# Reading a nanobody's interface with ribonuclease VapC

The starting design is a 119-residue nanobody (VHH) modelled against the bacterial ribonuclease VapC.

Target sequence: MTVVDTNVLIDIFSDDPTWARWSTEQVIAAGNAGPVVTTPINYAELSARFDKRSDLTAWLDRLEVKLEETPPDALFRAGKAFAAYRESGGPRTSLLADFLIGAHAEVIGHAILTRDTRRFRTYFPAVRLIAPDTP

Starting nanobody: QVQLVESGGGLVQPGGSLRLSCAASGSDSIINIMGWYRQAPGEQRESVASMGRTGTTEYADSVKGRFTISRDNAKNTVALQMNSLKPEDTAVYYCHALTERRGRFSIYWGQGTQVTVSS

Predicted starting complex, target first:
Amino acid sequence: MTVVDTNVLIDIFSDDPTWARWSTEQVIAAGNAGPVVTTPINYAELSARFDKRSDLTAWLDRLEVKLEETPPDALFRAGKAFAAYRESGGPRTSLLADFLIGAHAEVIGHAILTRDTRRFRTYFPAVRLIAPDTP
Amino acid sequence: QVQLVESGGGLVQPGGSLRLSCAASGSDSIINIMGWYRQAPGEQRESVASMGRTGTTEYADSVKGRFTISRDNAKNTVALQMNSLKPEDTAVYYCHALTERRGRFSIYWGQGTQVTVSS
Repeated sequence: MTVVDTNVLIDIFSDDPTWARWSTEQVIAAGNAGPVVTTPINYAELSARFDKRSDLTAWLDRLEVKLEETPPDALFRAGKAFAAYRESGGPRTSLLADFLIGAHAEVIGHAILTRDTRRFRTYFPAVRLIAPDTP
Repeated sequence: QVQLVESGGGLVQPGGSLRLSCAASGSDSIINIMGWYRQAPGEQRESVASMGRTGTTEYADSVKGRFTISRDNAKNTVALQMNSLKPEDTAVYYCHALTERRGRFSIYWGQGTQVTVSS
């Protein structure tokens, strides 16, 4: 099972000239390997780009991406990871959203399809990341 | 506001071909993705094919190798060439578009065109 991150979905919706092909191919490949989901936090992030919730739901359905509830154990894990990050002096540019997404995937046992791996690697090192190879 | 108008549906024998066309008109929105859904009576609507402005395509497994989507960005049209048609392809085919204006996405739908494959 795979959690698809907001940036991958935005690539597809915007037909991004750099990433739309890669992001589309990865969502298809993940769907062939198993269920593809997004989290409540990702849904909220996507909602900023849509005027109608029904339009967002229709495109997620078209991609066969389901909204998956975040269990309380994952919510708690995310809060602890975020507190540890802040205690270590992490830059203010990192958001609780990344910790919520990472903890969701870790607790349930999903891979994450994303273009932004930085915060997942440190606090969720056991989570498999599907990301572009970059030189 | 974007309006989508389909054409090219009809009745055809199994093994035959049809070409659907859809023209988009209206506002200054960028049309990121155009494509086709279909719905048979009593069934859920399903995606058939889509194409982005940059050429990225997606096809349903049931139509791969038989259907071809194409797009003319200058005219804002999308076409679906349907070959080797089967009775299972009988449905109303809807054009759709995902548009973007000032960073906001919207979806528009055509009225639908009937495709009937019957011996």

Numbering is sequential along each chain. The binder's CDR1 meets target Phe13, Ser14 and Trp59, CDR2 stretches from target Asp15 to Arg62, and CDR3 covers target Phe13, Arg49 to Asp51, Asp55 and Trp59. All structures and binding effects here are computed, and only experiments could confirm them.

Each step makes substitutions in the baseline, the best binder so far.

## 1. p.Gly52Val + p.Gly103Ile

In the binder, Gly52 (CDR2) grazes target Asp15, and the backbone of Gly103 (CDR3) hydrogen-bonds to target Arg49. What happens when both gain branched side chains?

Predicted affinity decreases sharply, and no reliable pose emerges. Either site may need glycine's small size or flexibility.

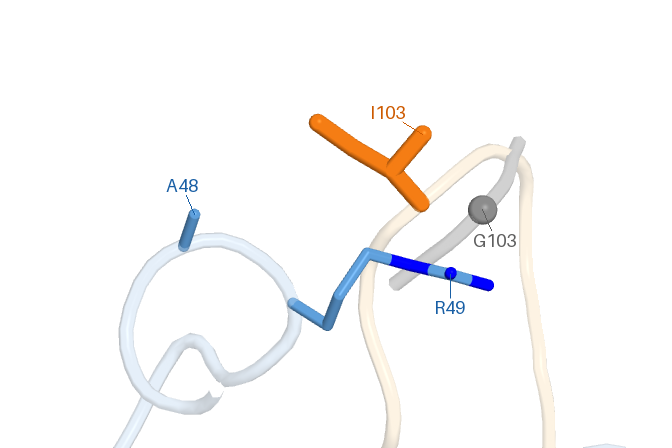
p.Gly103Ile overlaid on the baseline pose near target Ala48 and Arg49, with the old side chain gray, the new orange and target residues blue. These views use one predicted model apiece and draw its polar contacts as dashes; the description keeps to bonds found in a majority of the models.

## 2. p.Ile107Met

Ile107 in CDR3 rests against target Asp55 and Trp59, its backbone hydrogen-bonded to Asp55. How does flexible methionine compare?

Predicted affinity is essentially unchanged, so isoleucine stays. Methionine makes the same contacts, suggesting some tolerance for different hydrophobic shapes.

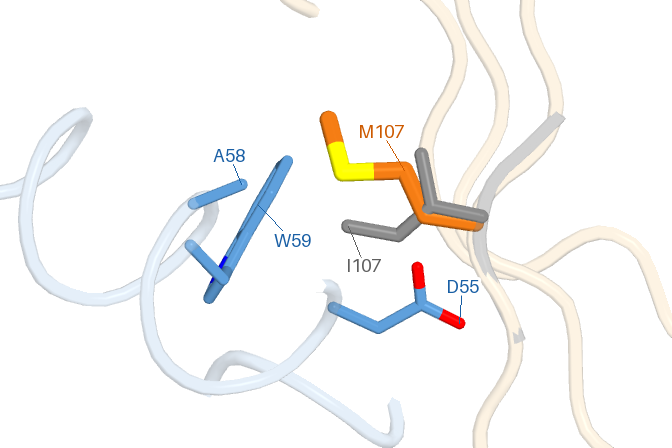
p.Ile107Met beside target Asp55, Ala58 and Trp59.

## 3. p.Ser106Asp

Ser106 in CDR3 only brushes target Asp55. What does a negative charge do here?

The result is a large decrease in predicted affinity, with no dependable pose. Repulsion from target Asp55 is a plausible cause.

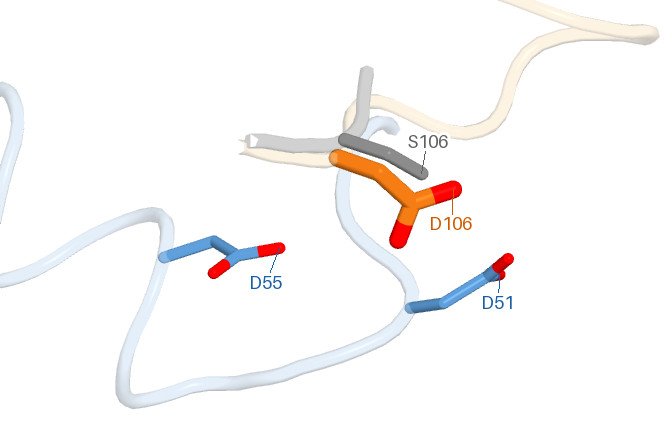
p.Ser106Asp overlaid on the baseline pose near target Asp51 and Asp55.

## 4. p.Arg53Val + p.Leu98Phe

Arg53 (CDR2) hydrogen-bonds through its backbone to target Asp15, while Leu98 (CDR3) nestles against target Phe13 and Trp59. How do valine and phenylalanine fare?

Predicted affinity decreases. Val53 keeps the bond and adds packing against Asp15, but Phe98 trades target Phe13 for Arg62, and binder Ile107 loses its bond to target Asp55. The ring may displace CDR3, though neither substitution is tested alone.

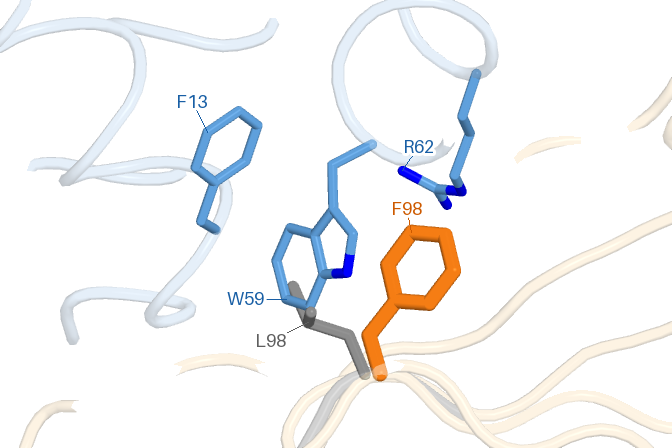
p.Leu98Phe beside target Phe13, Trp59 and Arg62.

## 5. p.Phe105Leu

Phe105 in CDR3 sits among target Ile10, Phe13, Ser14, Arg49 and Phe50, and pairs backbones with Arg49. Can leucine play this role?

Predicted affinity decreases steeply, leaving the pose uncertain. Leucine is hydrophobic too, but probably cannot fill the site as the broad, flat ring does.

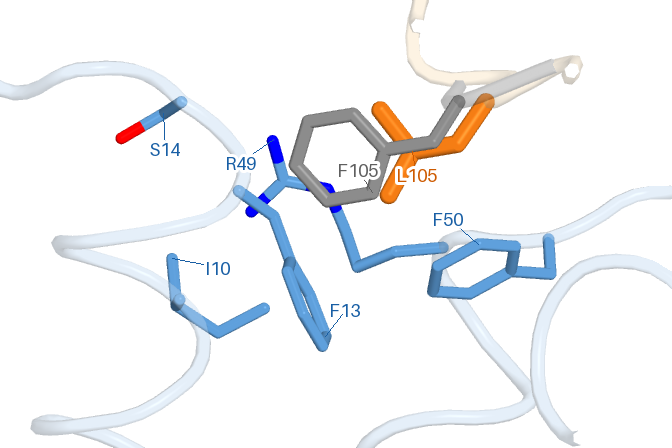
p.Phe105Leu overlaid on the baseline pose among target Ile10, Phe13, Ser14, Arg49 and Phe50.

## 6. p.Arg53Ile + p.Arg104Lys

Arg53 has its backbone bond to target Asp15, and Arg104 (CDR3) forms a salt bridge with target Asp51. What follows when one turns hydrophobic and the other stays positive?

No credible pose is found, and predicted affinity decreases greatly. The baseline's contacts do not reveal which substitution is responsible.

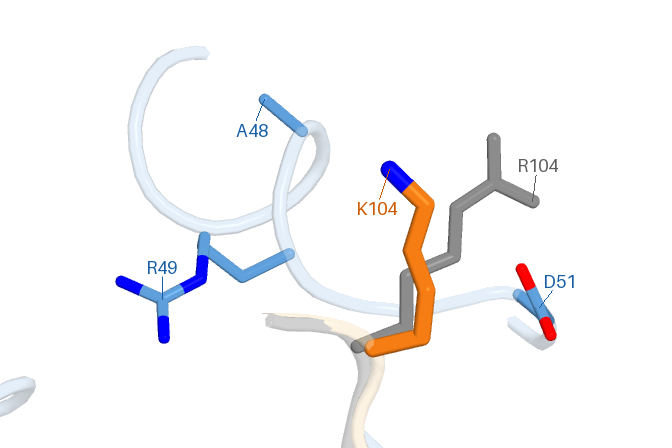
p.Arg104Lys overlaid on the baseline pose near target Ala48, Arg49 and Asp51.

## 7. p.Glu58Trp + p.Arg104Ile

Glu58 (CDR2) touches target Ile28 and forms a salt bridge with target Arg62, while Arg104 pairs with target Asp51. What is the effect of making both hydrophobic?

Predicted affinity increases, and this becomes the baseline. Trp58 still meets Ile28, and Ile104 lies against target Arg49, Phe50 and Asp51. Binder Ser47 and His96 also gain contact with Arg62. Together, these contacts apparently outweigh the lost salt bridges.

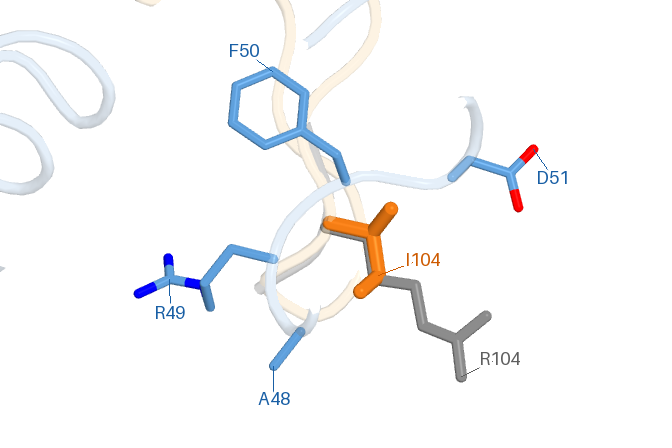
p.Arg104Ile beside target Ala48, Arg49, Phe50 and Asp51.

## 8. p.Asn32Met

Asn32 in CDR1 hydrogen-bonds to the backbone of target Phe13 and leans on target Ser14. How does a nonpolar replacement perform?

There is a large decrease in predicted affinity. Met32 still touches Ser14 but lacks the hydrogen bond, which likely helps position CDR1.

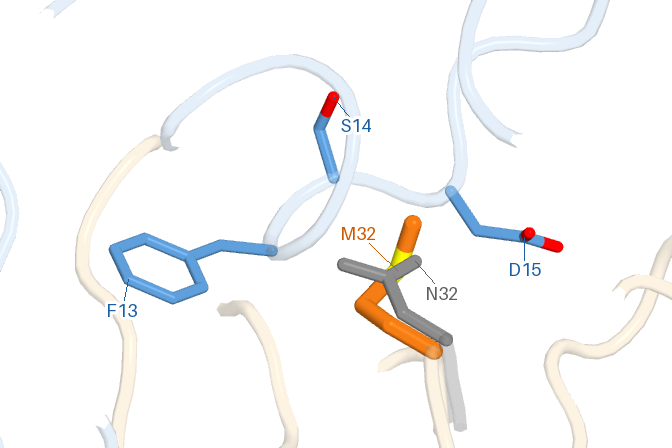
p.Asn32Met beside target Phe13, Ser14 and Asp15.

## 9. p.Gly52Lys

Gly52 makes only glancing contact with target Asp15. What does lysine bring next to this acid?

Predicted affinity decreases heavily, without a trustworthy pose. Despite the complementary charge, there may be no room for a side chain, which would also fit valine in step 1.

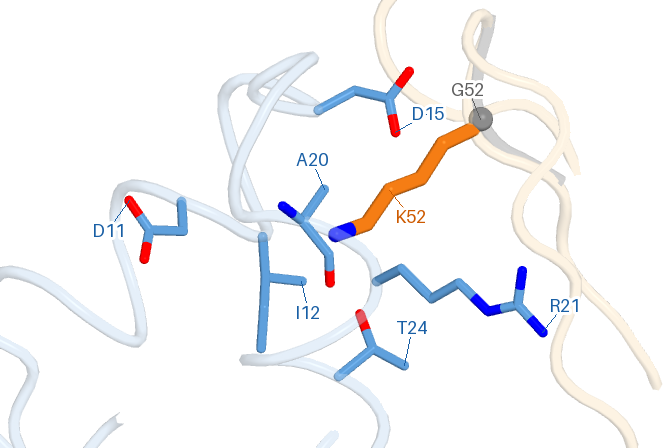
p.Gly52Lys overlaid on the baseline pose near target Asp11, Ile12, Asp15, Ala20, Arg21 and Thr24.

## 10. p.Glu100Leu

Glu100 in CDR3 forms a salt bridge with target Arg49. How does leucine do in its place?

The pose becomes unreliable as predicted affinity decreases sharply. Leucine cannot balance the arginine's charge, so this pairing probably helps secure CDR3.

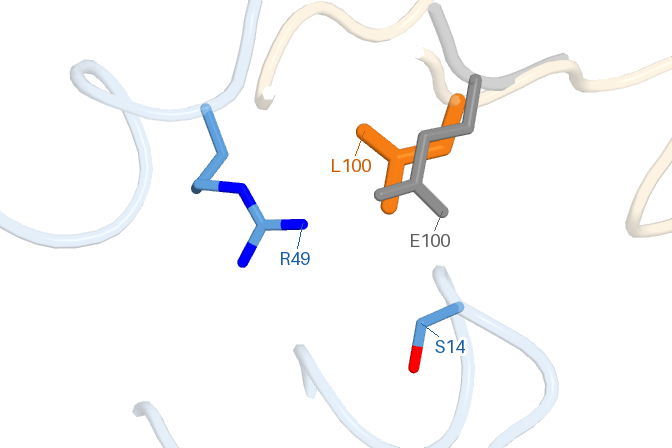
p.Glu100Leu overlaid on the baseline pose near target Ser14 and Arg49.

## 11. p.Gly52Lys + p.Leu98Met

Gly52 borders target Asp15, and Leu98 contacts target Phe13 and Trp59. What do lysine and methionine do together?

Predicted affinity decreases greatly, with no convincing pose. Lys52 alone did this in step 9, so little can be inferred about Met98.

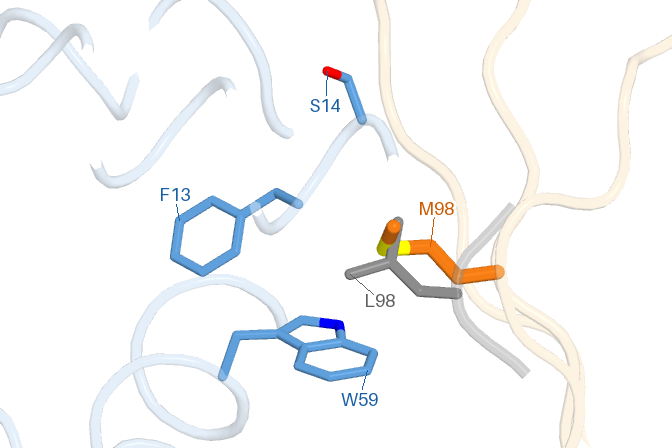
p.Leu98Met beside target Phe13, Ser14 and Trp59.

## 12. p.Asn32Thr + p.Phe105Gln

Asn32 bonds to target Phe13's backbone, Phe105 lies against target Phe13, Arg49 and Phe50, and both touch target Ser14. Are threonine and glutamine suitable here?

A steep decrease in predicted affinity follows. Thr32 keeps the bond and Gln105 adds a backbone bond to target Asp51, but neither packs against Ser14. Binder Glu100 also loses its bridge to Arg49, and binder Ser47 its bond to target Arg62. Poorer shape matching may be the shared cause.

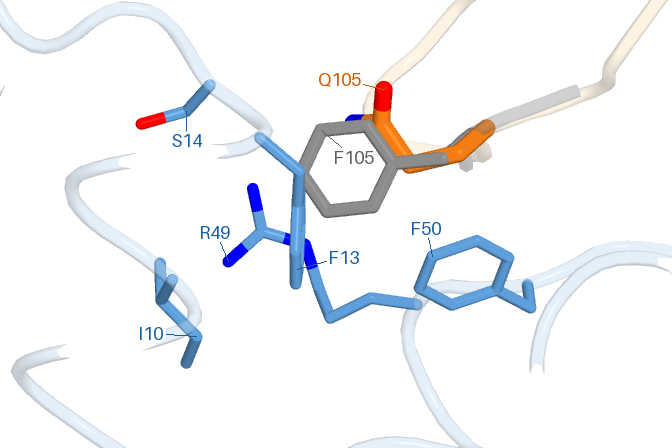
p.Phe105Gln among target Ile10, Phe13, Ser14, Arg49 and Phe50.

## 13. p.Ile107Val

Ile107 contacts target Asp55 and Trp59. What difference does removing one carbon make?

Predicted affinity increases, so valine joins the baseline. Val107 keeps the packing and backbone bond with Asp55 but leaves Trp59, and binder His96 stops packing against target Arg62. These contacts do not explain the gain.

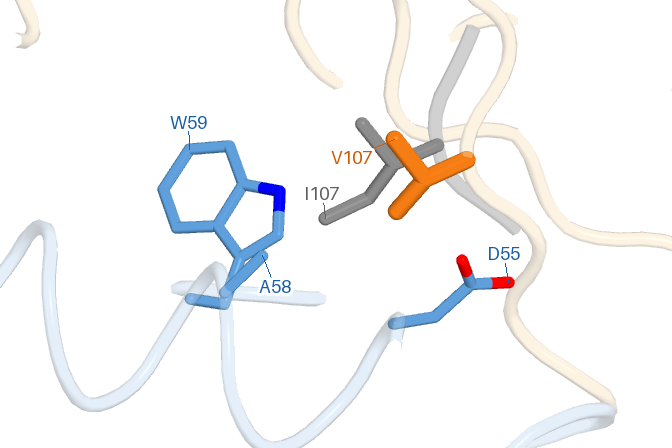
p.Ile107Val beside target Asp55, Ala58 and Trp59.

## 14. p.Ile33Val + p.Thr56Arg

Ile33 (CDR1) rests on target Trp59, and Thr56 (CDR2) on target Thr24. What comes of shortening one and lengthening the other?

Predicted affinity decreases. Val33 still meets Trp59, while Arg56 forms a salt bridge with target Asp15, touches target Ala20 and hydrogen-bonds to Thr24. Binder Arg53 gains a bond to target Ser14, but binder Trp58 leaves target Ile28. Weaker hydrophobic packing may offset the polar gains.

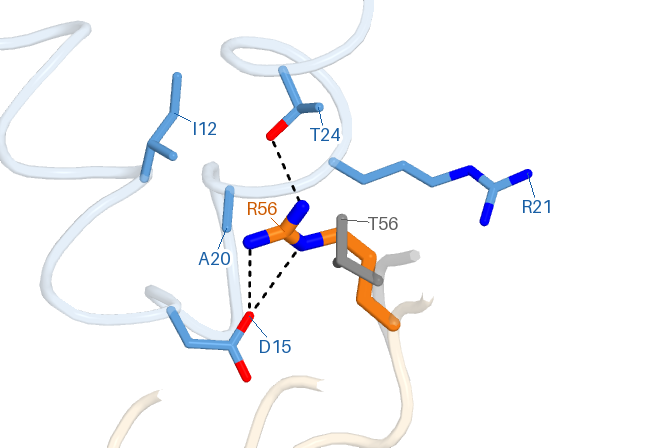
p.Thr56Arg beside target Ile12, Asp15, Ala20, Arg21 and Thr24.

## 15. p.Ser50Tyr + p.Trp58Arg

In CDR2, Ser50 hydrogen-bonds to target Arg62, and Trp58 lies against target Ile28 and Arg62. How do tyrosine and arginine compare?

Predicted affinity increases, and both are carried forward. Tyr50 spreads across target Trp59, Arg62 and Leu63. Arg58 keeps Ile28 and adds a salt bridge with target Glu64. The backbones of binder framework residues Trp36 and Ala49 now hydrogen-bond to Arg62. Fuller packing and matched charges probably both contribute.

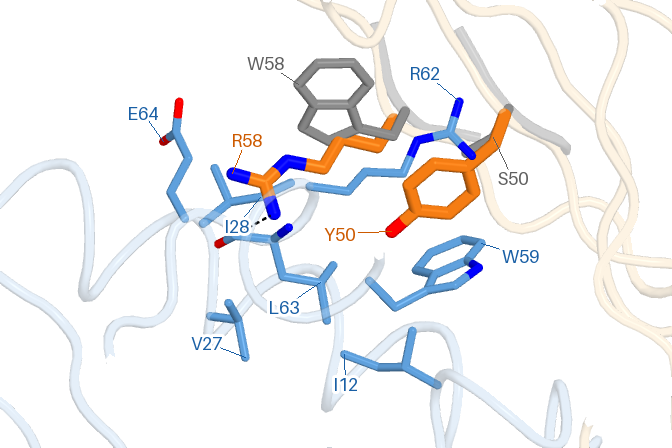
p.Ser50Tyr + p.Trp58Arg near target Ile28, Trp59, Arg62, Leu63 and Glu64.

## 16. p.Asn32Tyr + p.Phe105Thr

Asn32 bonds to target Phe13, and Phe105 sits against target Phe13, Ser14, Arg49 and Phe50. What if the first gains a ring and the second gives one up?

Predicted affinity decreases drastically, and the pose is unresolved. Both positions were sensitive when changed alone, so either could be responsible.

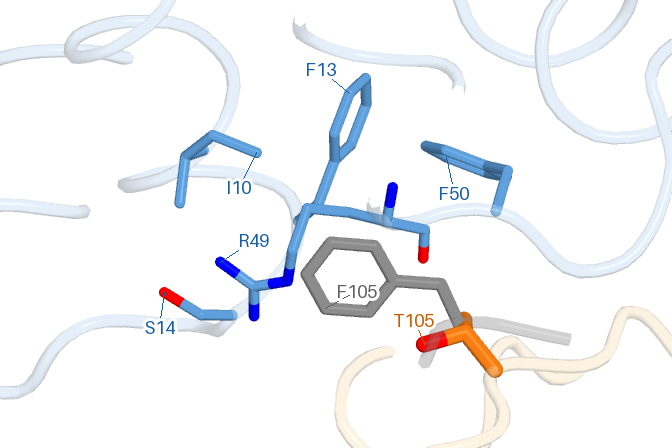
p.Phe105Thr overlaid on the baseline pose among target Ile10, Phe13, Ser14, Arg49 and Phe50.

## 17. p.Tyr50Arg + p.Phe105Tyr

Tyr50 covers target Trp59, Arg62 and Leu63, while Phe105 lies between target Phe13, Ser14, Arg49 and Phe50. What do a positive charge and an added hydroxyl do?

The pair brings a large decrease in predicted affinity. Arg50 loses Leu63 and puts a like charge near Arg62, whose bond to binder Trp36 disappears. Tyr105 gains a hydrogen bond to Arg49 but leaves Ser14. Repulsion is plausible, though the hydroxyl may also fit poorly.

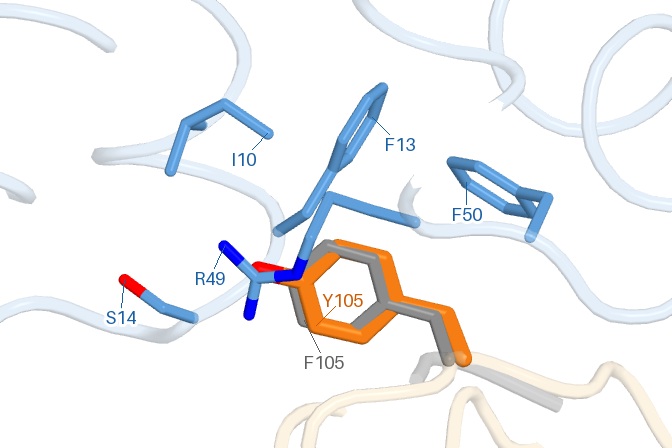
p.Phe105Tyr among target Ile10, Phe13, Ser14, Arg49 and Phe50.

## 18. p.Asn32Arg + p.Tyr50Ser

Asn32 bonds to target Phe13, and Tyr50 spans target Trp59, Arg62 and Leu63. How does arginine combine with the original serine?

Predicted affinity decreases sharply. Arg32 touches target Ser14 but lacks the Phe13 bond, although binder Ile33 now reaches Phe13. Ser50 hydrogen-bonds to Arg62 without the ring's packing, and binder Trp36, Ala49 and His96 lose their bonds to Arg62. Losses at both sites likely matter.

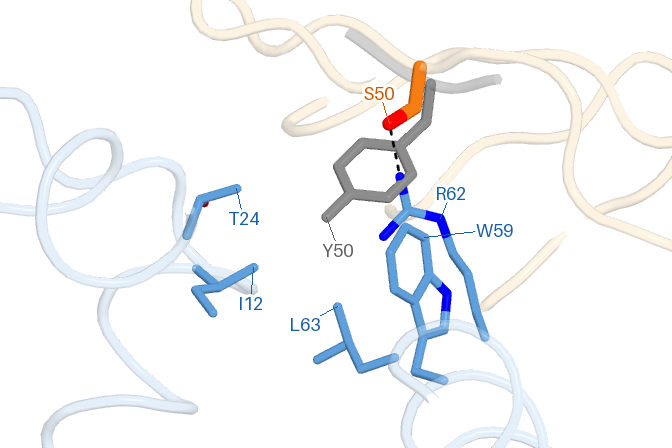
p.Tyr50Ser near target Ile12, Thr24, Trp59, Arg62 and Leu63.

## What the predictions favor

The best design comes from step 15 and carries p.Ser50Tyr + p.Glu58Arg + p.Arg104Ile + p.Ile107Val. Its modelled interface is confident, and its predicted affinity is far above the starting design's.

Final nanobody: QVQLVESGGGLVQPGGSLRLSCAASGSDSIINIMGWYRQAPGEQRESVAYMGRTGTTRYADSVKGRFTISRDNAKNTVALQMNSLKPEDTAVYYCHALTERRGIFSVYWGQGTQVTVSS

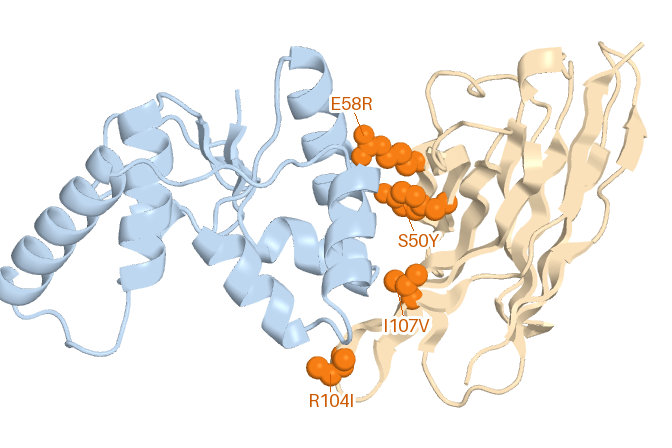
The final complex, with the target pale blue, the binder pale orange and side chains that differ from the start as orange spheres.

Around target Phe13 and Arg49, the predictions favor the binder's Phe105 for its ring, Asn32 for its compact hydrogen-bonding side chain and Glu100 for its negative charge. Around target Trp59, Arg62 and Glu64, they favor aromatic Tyr50 together with positive Arg58, with hydrophobic Ile33 and Leu98 retained against Trp59. Branched Ile104, tested only alongside another substitution, and small Val107 suit the surface from target Arg49 to Asp55.

The predictions argue against adding a side chain at binder position 52, an acid at 106 or, less certainly, a positive charge at 50. Extra hydrogen bonds and salt bridges do not reliably raise predicted affinity when packing is lost with them.